# Substitutions in a nanobody directed at an HNH nuclease domain-containing protein

A histidine in a helix near the N-terminus marked the binding site on the target, an HNH nuclease domain-containing protein from a Gammaproteobacteria bacterium. The binder was a 122-residue nanobody (VHH). All structures and binding outcomes described here were predicted by computation, and none was measured.

Target sequence: MMTPRQQRLHAMTQQTHDSNCWIWQGQVSNSGYGRVMETQPDRSTKMVSAQTASYHAFVGAVPDGHLVRQRCGQRLCINPDHLELLAV

Starting nanobody: QVQLVESGGGVVQAGGSLRLSCAASGSFSRILSMAWYRQAPGNVRRLVAAIFDGEPDPNYEDSVRGRFTISRDNAENTVSLQMNSLKPEDTAIYYCNVYYYPSPNSPPEKSWGQGTQVTVSS

Folding the sequences together gives this model.
Amino acid sequence: MMTPRQQRLHAMTQQTHDSNCWIWQGQVSNSGYGRVMETQPDRSTKMVSAQTASYHAFVGAVPDGHLVRQRCGQRLCINPDHLELLAV
Amino acid sequence: QVQLVESGGGVVQAGGSLRLSCAASGSFSRILSMAWYRQAPGNVRRLVAAIFDGEPDPNYEDSVRGRFTISRDNAENTVSLQMNSLKPEDTAIYYCNVYYYPSPNSPPEKSWGQGTQVTVSS
């Protein structure tokens, strides 16, 4: 059973049959990546990338000095199985 | 499975208003969200507004915030979109969407309406 945050993110995607990508259907940045408002622990809200929100909801925290990137090459994909951490 | 029936689209002058309505029927265990998406010519379908079960505030696309109001009647499983101060860039096919559990042990599914055309003339 998914958590409410996981359900919200999944609901806002279109799943592709061929590649199993979860294509984001919410807001999109000028660079072609998904954006979403995320509620922080202090109840404030912050605009974050949709792939970062998905990694956090399904996989775990993003360590300092890391970014979340799609290994599948699809900028709008947020399937946690298609996400990886990139040290910067 | 859930069927969606949309109504309320049409042609309106800029600055005008329209109200879209969508009723869900059929069998389901639990509706998780009801939403409106839109697709303008040459573009992909994008979220306009959504109500998620258990969340206090609806989700809105930035360009419609303050002009559109989504509401849900839980007893009738109906979602409505009040669209005020309409602009030509709001012209699109508007689709109703439901995200739901068909049964308690199934994965959640989506159903879509047929779409209703909204055209805003200047």
């Amino acid at each position: 059973m998914m958590t409410p945050r996981q359900q919200r993110l999944h609901a806002m995607t279109q799943q592709t049959h061929d590649s199993n990508c979860w294509i984001w259907q919410g807001q999109v940045s000028n660079s072609g990546y998904g954006r979403v408002m995320e509620t922080q622990p202090d109840r404030s809200t912050k605009m974050v990338s949709a792939q970062t929100a998905s990694y956090h909801a399904f996989v775990g925290a993003v360590p300092d000095g890391h970014l979340v990137r799609q290994r599948c090459g699809q900028r709008l994909c947020i399937n946690p199985d298609h996400l990886e951490l990139l040290a910067v | 499975q859930v069927q969606l029936v949309e109504s309320g689209g049409g042609v309106v002058q800029a600055g005008g208003s329209l109200r879209l309505s969508c009723a869900a029927s059929g069998s389901f265990s639990r509706i998780l969200s009801m939403a409106w998406y839109r697709q303008a010519p040459g573009n992909v379908r994008r979220l306009v507004a959504a109500i998620f079960d258990g969340e206090p505030d609806p989700n809105y696309e930035d360009s419609v915030r303050g002009r559109f109001t989504i509401s849900r009647d839980n007893a009738e499983n109906t979602v409505s979109l009040q669209m005020n101060s309409l602009k030509p860039e709001d012209t699109a096919i508007y689709y109703c969407n439901v995200y739901y559990y068909p049964s308690p042990n199934s994965p959640p599914e989506k159903s879509w309406g047929q779409g209703t055309q909204v055209t805003v003339s200047s």

Residues were numbered sequentially along each chain, without an antibody numbering scheme. In the starting model, the binder's CDR loops gathered around the helix carrying target Gln7, Arg8, His10, Ala11 and Met12, while its framework met the target loop from Gln25 to Val28. Each step modified the best design so far, called the reference, and was compared with it.

## Step 1: Y99W

Y99W yielded a binder predicted to grip the target far less firmly than the reference. Tyr99, in the binder's CDR3, had packed against target Gln7, His10 and Ala11 and hydrogen-bonded to His10. With tryptophan, no reliable pose emerged, perhaps because the larger ring did not fit against the helix.

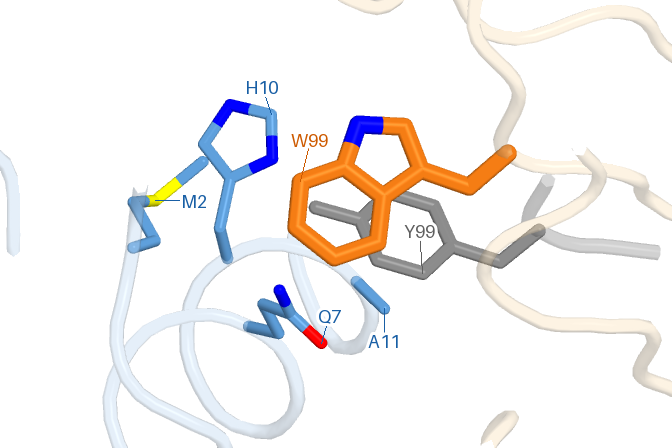
Y99W is shown with the old side chain in gray, the new one in orange, and target Met2, Gln7, His10 and Ala11 in blue. Each close-up shows one of several predicted models, with close polar atoms joined by dashes; the description keeps to bonds found in a majority of the models.

## Step 2: Y99Q

Y99Q was expected to lower affinity sharply. Glutamine can form hydrogen bonds, but it is shorter than tyrosine and lacks the flat ring that lay against the target helix. The complex could not be modelled with confidence.

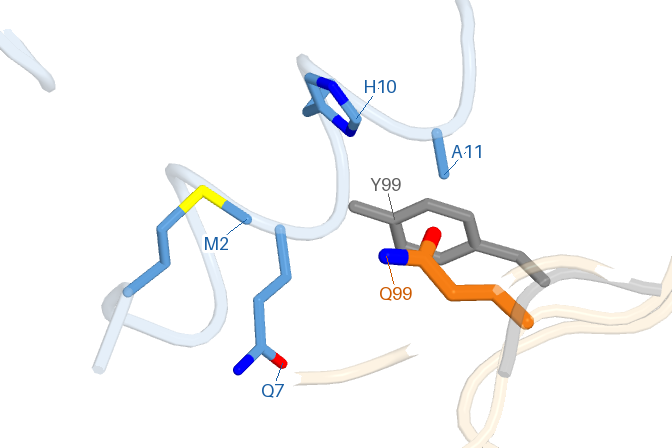
Y99Q is shown beside target Met2, Gln7, His10 and Ala11.

## Step 3: F52D

F52D was evaluated next and gave a much looser predicted binder. Phe52, in the binder's CDR2, had rested on target Arg8, Ala11 and Met12, and the variant had no dependable pose. Although aspartate might pair with an arginine, it probably could not replace the ring's cover over this largely nonpolar patch.

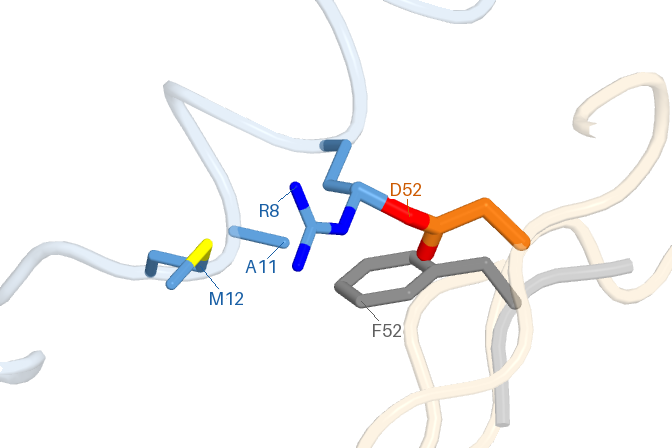
F52D is shown with target Arg8, Ala11 and Met12.

## Step 4: Y99M

Between the reference and the Y99M variant, the better predicted binder was by far the reference. Methionine offered a flexible, nonpolar chain, without the ring or the hydroxyl that tyrosine presented to target His10. Its placement on the target remained uncertain.

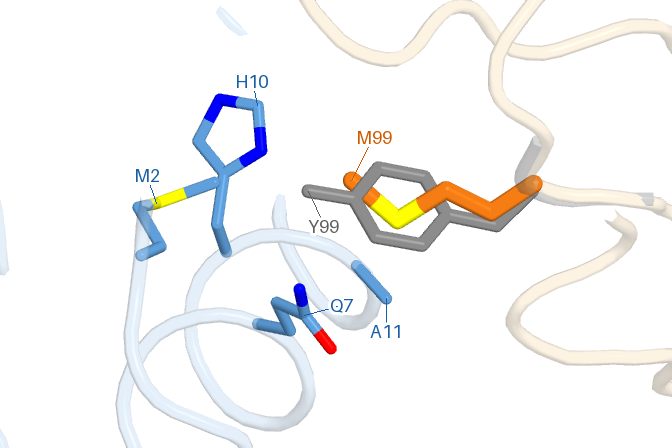
The Y99M variant is laid onto the earlier design's pose near target Met2, Gln7, His10 and Ala11.

## Step 5: Y99I

Y99I produced a binder with a far weaker modelled grip. Isoleucine is short and branched, and its side chain cannot hydrogen-bond to target His10. Again no trustworthy pose was found, suggesting that hydrophobicity alone was insufficient here.

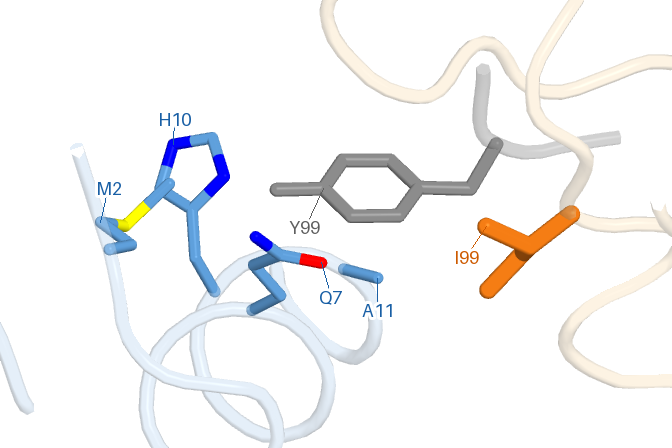
Y99I is shown against target Met2, Gln7, His10 and Ala11.

## Step 6: E55D + Y99F

E55D + Y99F was expected to reduce affinity severely, and the binder's position was unresolved. The first substitution shortened the CDR2 side chain that had formed a salt bridge with target Arg8. The second kept the ring at binder position 99 but removed the hydroxyl available to target His10. Either could have caused the loss.

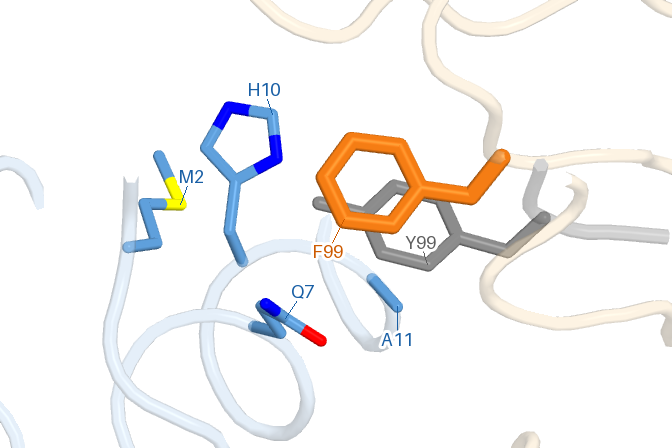
The Y99F substitution is shown with target Met2, Gln7, His10 and Ala11.

## Step 7: Y99L + Y101L

The pair under evaluation was Y99L + Y101L, and the result was a much looser predicted binder with no convincing pose. Binder Tyr101, also in CDR3, had packed on target Met1 and hydrogen-bonded to Gln7. The leucines removed the rings and hydroxyls of both tyrosines at once, so their effects could not be separated.

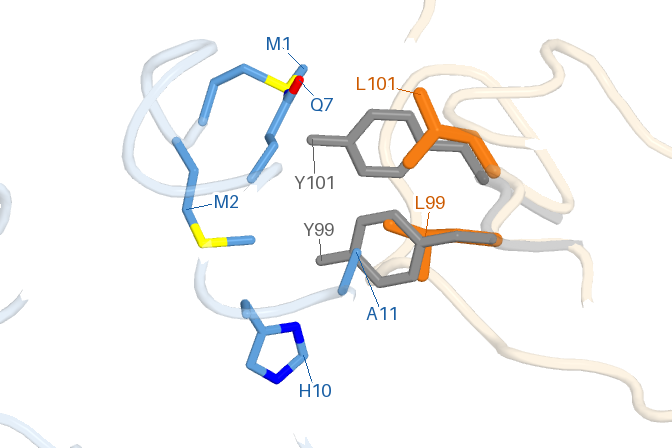
The Y99L + Y101L variant is laid onto the earlier design's pose beside target Met1, Met2, Gln7, His10 and Ala11.

## Step 8: N59Q

Of the reference and the N59Q variant, the better predicted binder was the variant. Asn59, in the binder's CDR2, had made no persistent contact, whereas Gln59 hydrogen-bonded to the backbone of Met37 in a target strand. The extra methylene probably brought the amide within reach. Binder Asp62 also gained a backbone hydrogen bond with target Gln27. This variant became the reference.

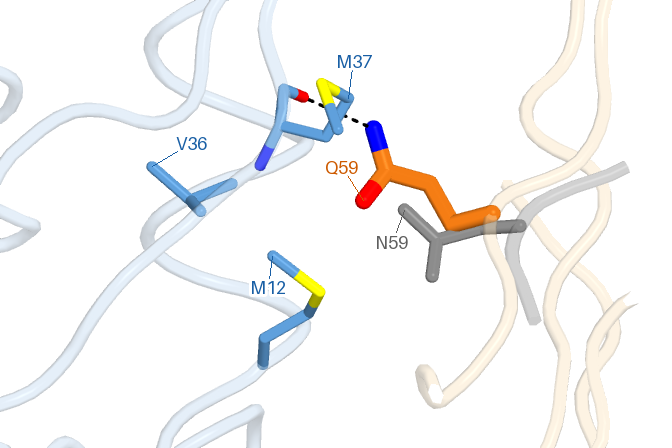
N59Q is shown with target Met12, Val36 and Met37.

## Step 9: Y99D

Y99D gave a binder computed to hold the target far less firmly. A short, charged side chain replaced the binder's ring, and no credible pose resulted. Aspartate can pair with histidine, but it probably could not reproduce the packing across target Gln7, His10 and Ala11.

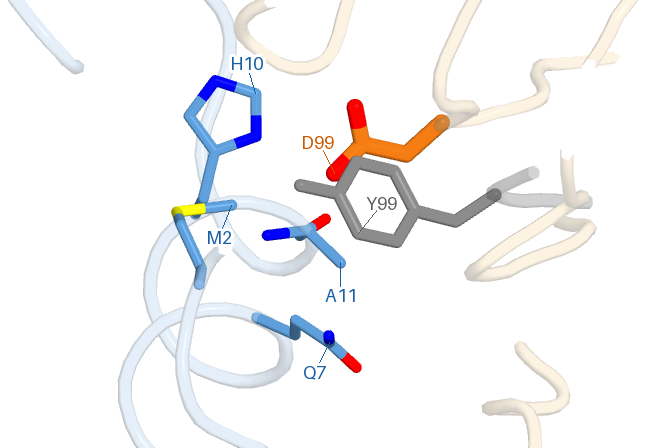
Y99D is shown near target Met2, Gln7, His10 and Ala11.

## Step 10: D57S

D57S was expected to raise affinity. Neither aspartate nor serine at this position in the binder's CDR2 touched the target consistently, so the contacts did not explain the gain. Removing a negative charge may have acted indirectly on the loop. Ser57 was carried forward with Gln59.

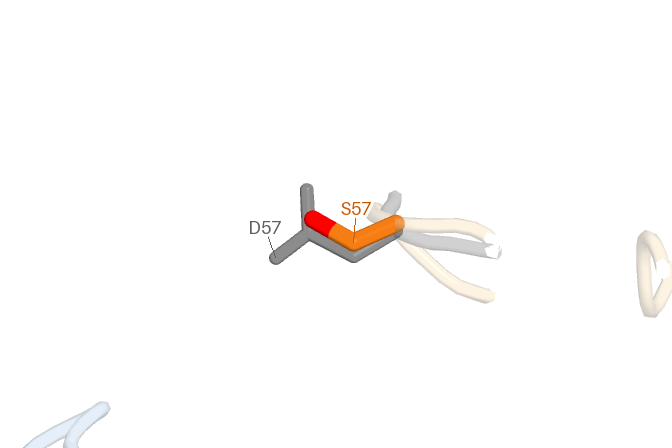
D57S is shown with no target residue close enough to be drawn.

## Step 11: R30N + L32V

R30N + L32V, both in the binder's CDR1, was assessed and gave a tighter predicted binder. Arg30 had lacked a lasting contact, and Asn30 only grazed target Met1. The smaller Val32 packed on target Gln7, as Leu32 had. These slight differences did not clearly account for the gain, and neither substitution could be credited alone. Both entered the reference.

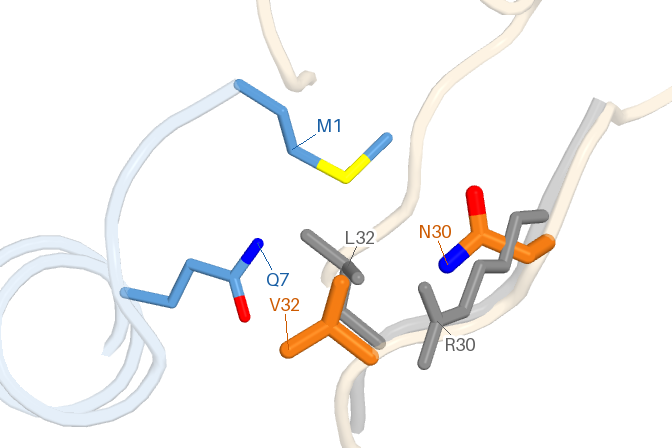
R30N + L32V is shown with target Met1 and Gln7.

## Step 12: Y99M

When Y99M was tried on the updated reference, the predictions again favored the reference by a wide margin. This time a pose was obtained, in which binder Met99 still packed on target Gln7, His10 and Ala11 but lacked the hydrogen bond to His10.

Binder Lys110 gained packing on target His10 and traded its hydrogen bond to the Ala11 backbone for one to the His10 backbone. Binder Arg46 lost a hydrogen bond that the reference made to the backbone of target Trp24. Touching the same residues was apparently no substitute for tyrosine's shape and polar tip.

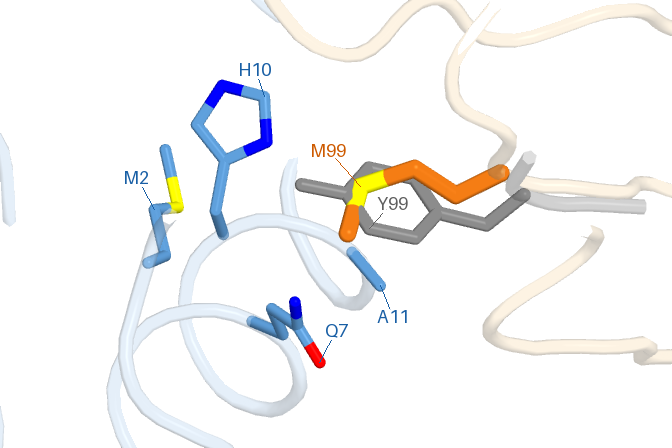
Y99M is shown with target Met2, Gln7, His10 and Ala11.

## Step 13: V32I + F52L

V32I + F52L yielded a binder predicted to grip much less firmly. Binder Ile32 kept the packing on target Gln7, while Leu52 retained target Arg8 and Met12 but lost Ala11.

Elsewhere, binder Gln59 lost its hydrogen bond to target Met37, and binder Asp62 its backbone bond with target Gln27. Binder Leu47 exchanged its backbone-to-backbone bond with target Gln25 for a different hydrogen bond to that residue. Binder Arg46 gained packing on target Gln25, and binder Arg45 a backbone hydrogen bond with target Gln14. The pattern suggested a shifted binder, though neither substitution was isolated as the cause.

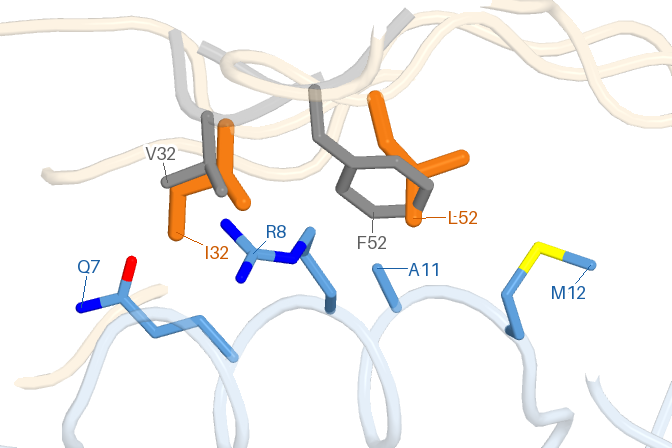
V32I + F52L is shown with target Gln7, Arg8, Ala11 and Met12.

## Step 14: Y99K

Y99K was expected to cause a large drop in affinity, and the model settled on no reliable pose. Lysine has length and a hydrogen-bond donor, but its flexible, charged chain was probably a poor replacement for a rigid ring against target Gln7, His10 and Ala11.

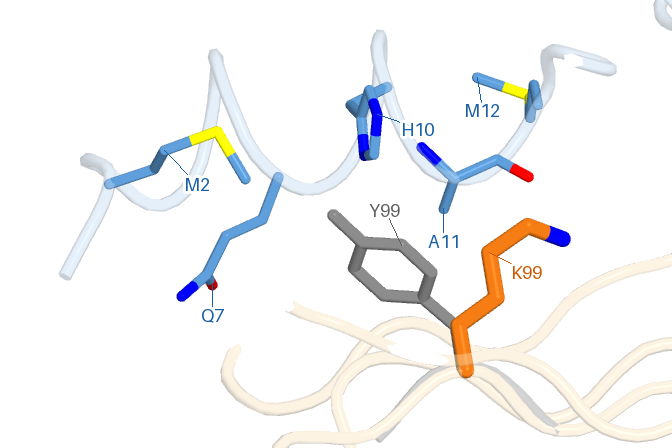
The Y99K variant is laid onto the earlier design's pose near target Met2, Gln7, His10, Ala11 and Met12.

## Step 15: Y101H

Y101H was examined and gave a binder predicted to be about as tight as the reference. Binder His101 kept the hydrogen bond to target Gln7 but gave up the packing on Met1, suggesting that this packing contributed little. The reference retained Tyr101.

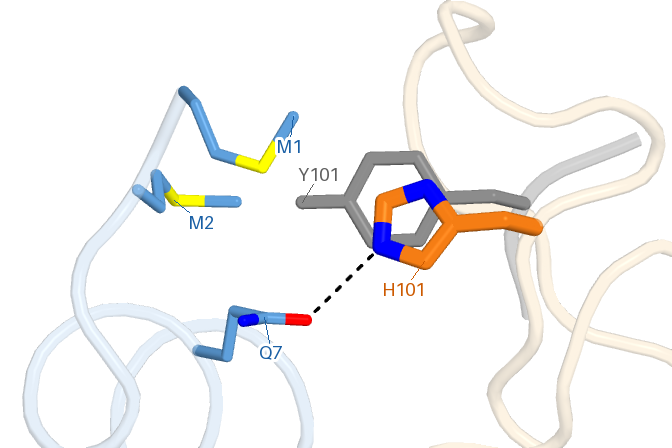
Y101H is shown with target Met1, Met2 and Gln7.

## Step 16: F52W + Q59K

Between the reference and the F52W + Q59K variant, the reference was much the better predicted binder, and the variant could not be placed confidently. Tryptophan enlarged the ring that had lain on target Arg8, Ala11 and Met12. Lysine replaced the amide of binder Gln59, which in the reference both packed on target Met37 and bonded to its backbone. Crowding, the new charge or both may have been responsible.

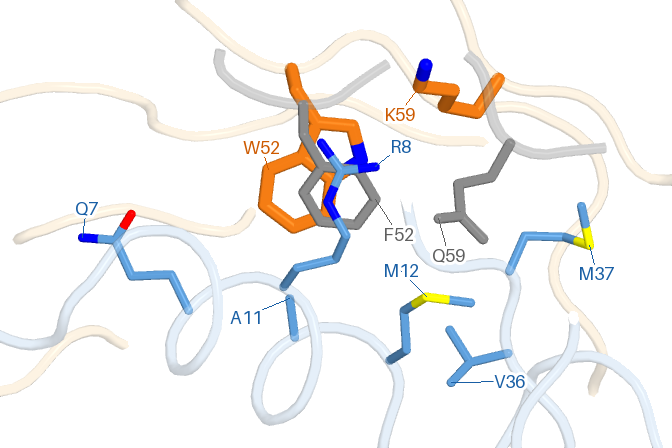
F52W + Q59K is shown with target Gln7, Arg8, Ala11, Met12, Val36 and Met37.

## Step 17: Q59N

Q59N, which restored the starting residue, yielded a far weaker predicted grip. Binder Asn59 lost both the hydrogen bond and the packing with target Met37 and merely brushed target Met12. Since the two side chains share an amide, this result and step 8 together pointed to the importance of length.

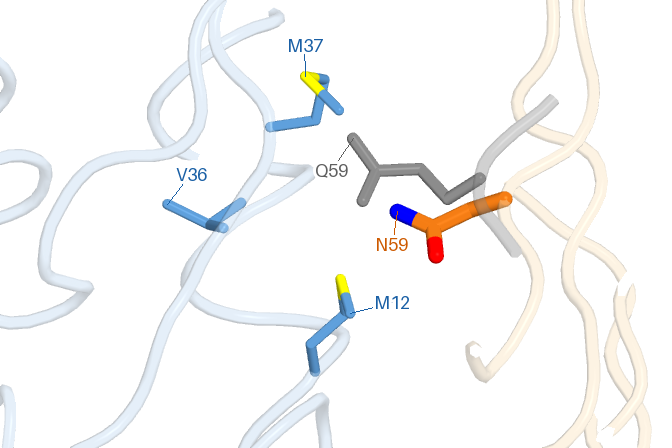
Q59N is shown with target Met12, Val36 and Met37.

## The final design

The best design overall was the reference established in step 11, carrying R30N + L32V + D57S + N59Q. It was predicted to bind far better than the starting nanobody, and its interface was modelled with confidence.

Final nanobody: QVQLVESGGGVVQAGGSLRLSCAASGSFSNIVSMAWYRQAPGNVRRLVAAIFDGEPSPQYEDSVRGRFTISRDNAENTVSLQMNSLKPEDTAIYYCNVYYYPSPNSPPEKSWGQGTQVTVSS

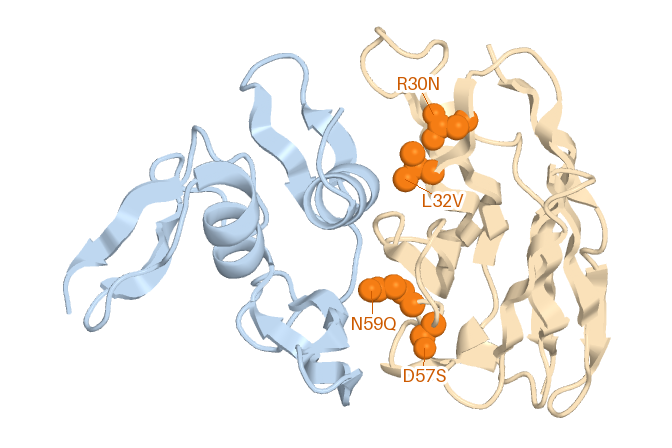
The final complex is shown with the target in pale blue, the binder in pale orange, and the side chains that differ from the start as orange spheres.

## What this target wants from a binder

The predictions favored tyrosine at binder position 99, with its ring across target Gln7, His10 and Ala11 and a hydrogen bond to His10. Larger, aliphatic, amide and charged replacements all fared much worse. They also favored phenylalanine at binder position 52, over target Arg8, Ala11 and Met12, although only aspartate was tested alone there. At binder position 59 they preferred glutamine, long enough to reach the target's Met37 backbone.

Binder position 101 accepted either tyrosine or histidine, each bonding to target Gln7. Serine at binder position 57 and the Asn30 and Val32 pair were favored for reasons the contacts left unclear.

Other binder residues completed the modelled interface without being tested individually. Glu55 formed a salt bridge with target Arg8, Lys110 bonded to the backbone of target Ala11 and Thr13, and Pro108 packed on target Met2. Framework Tyr37, Arg46, Leu47 and Asp62 held the target from Trp24 to Val28.

Overall, the predictions favored keeping both aromatic residues on the target helix and refining the positions around them, while avoiding any of the tested replacements for binder Tyr99, an acid at position 52, or a shorter amide at position 59.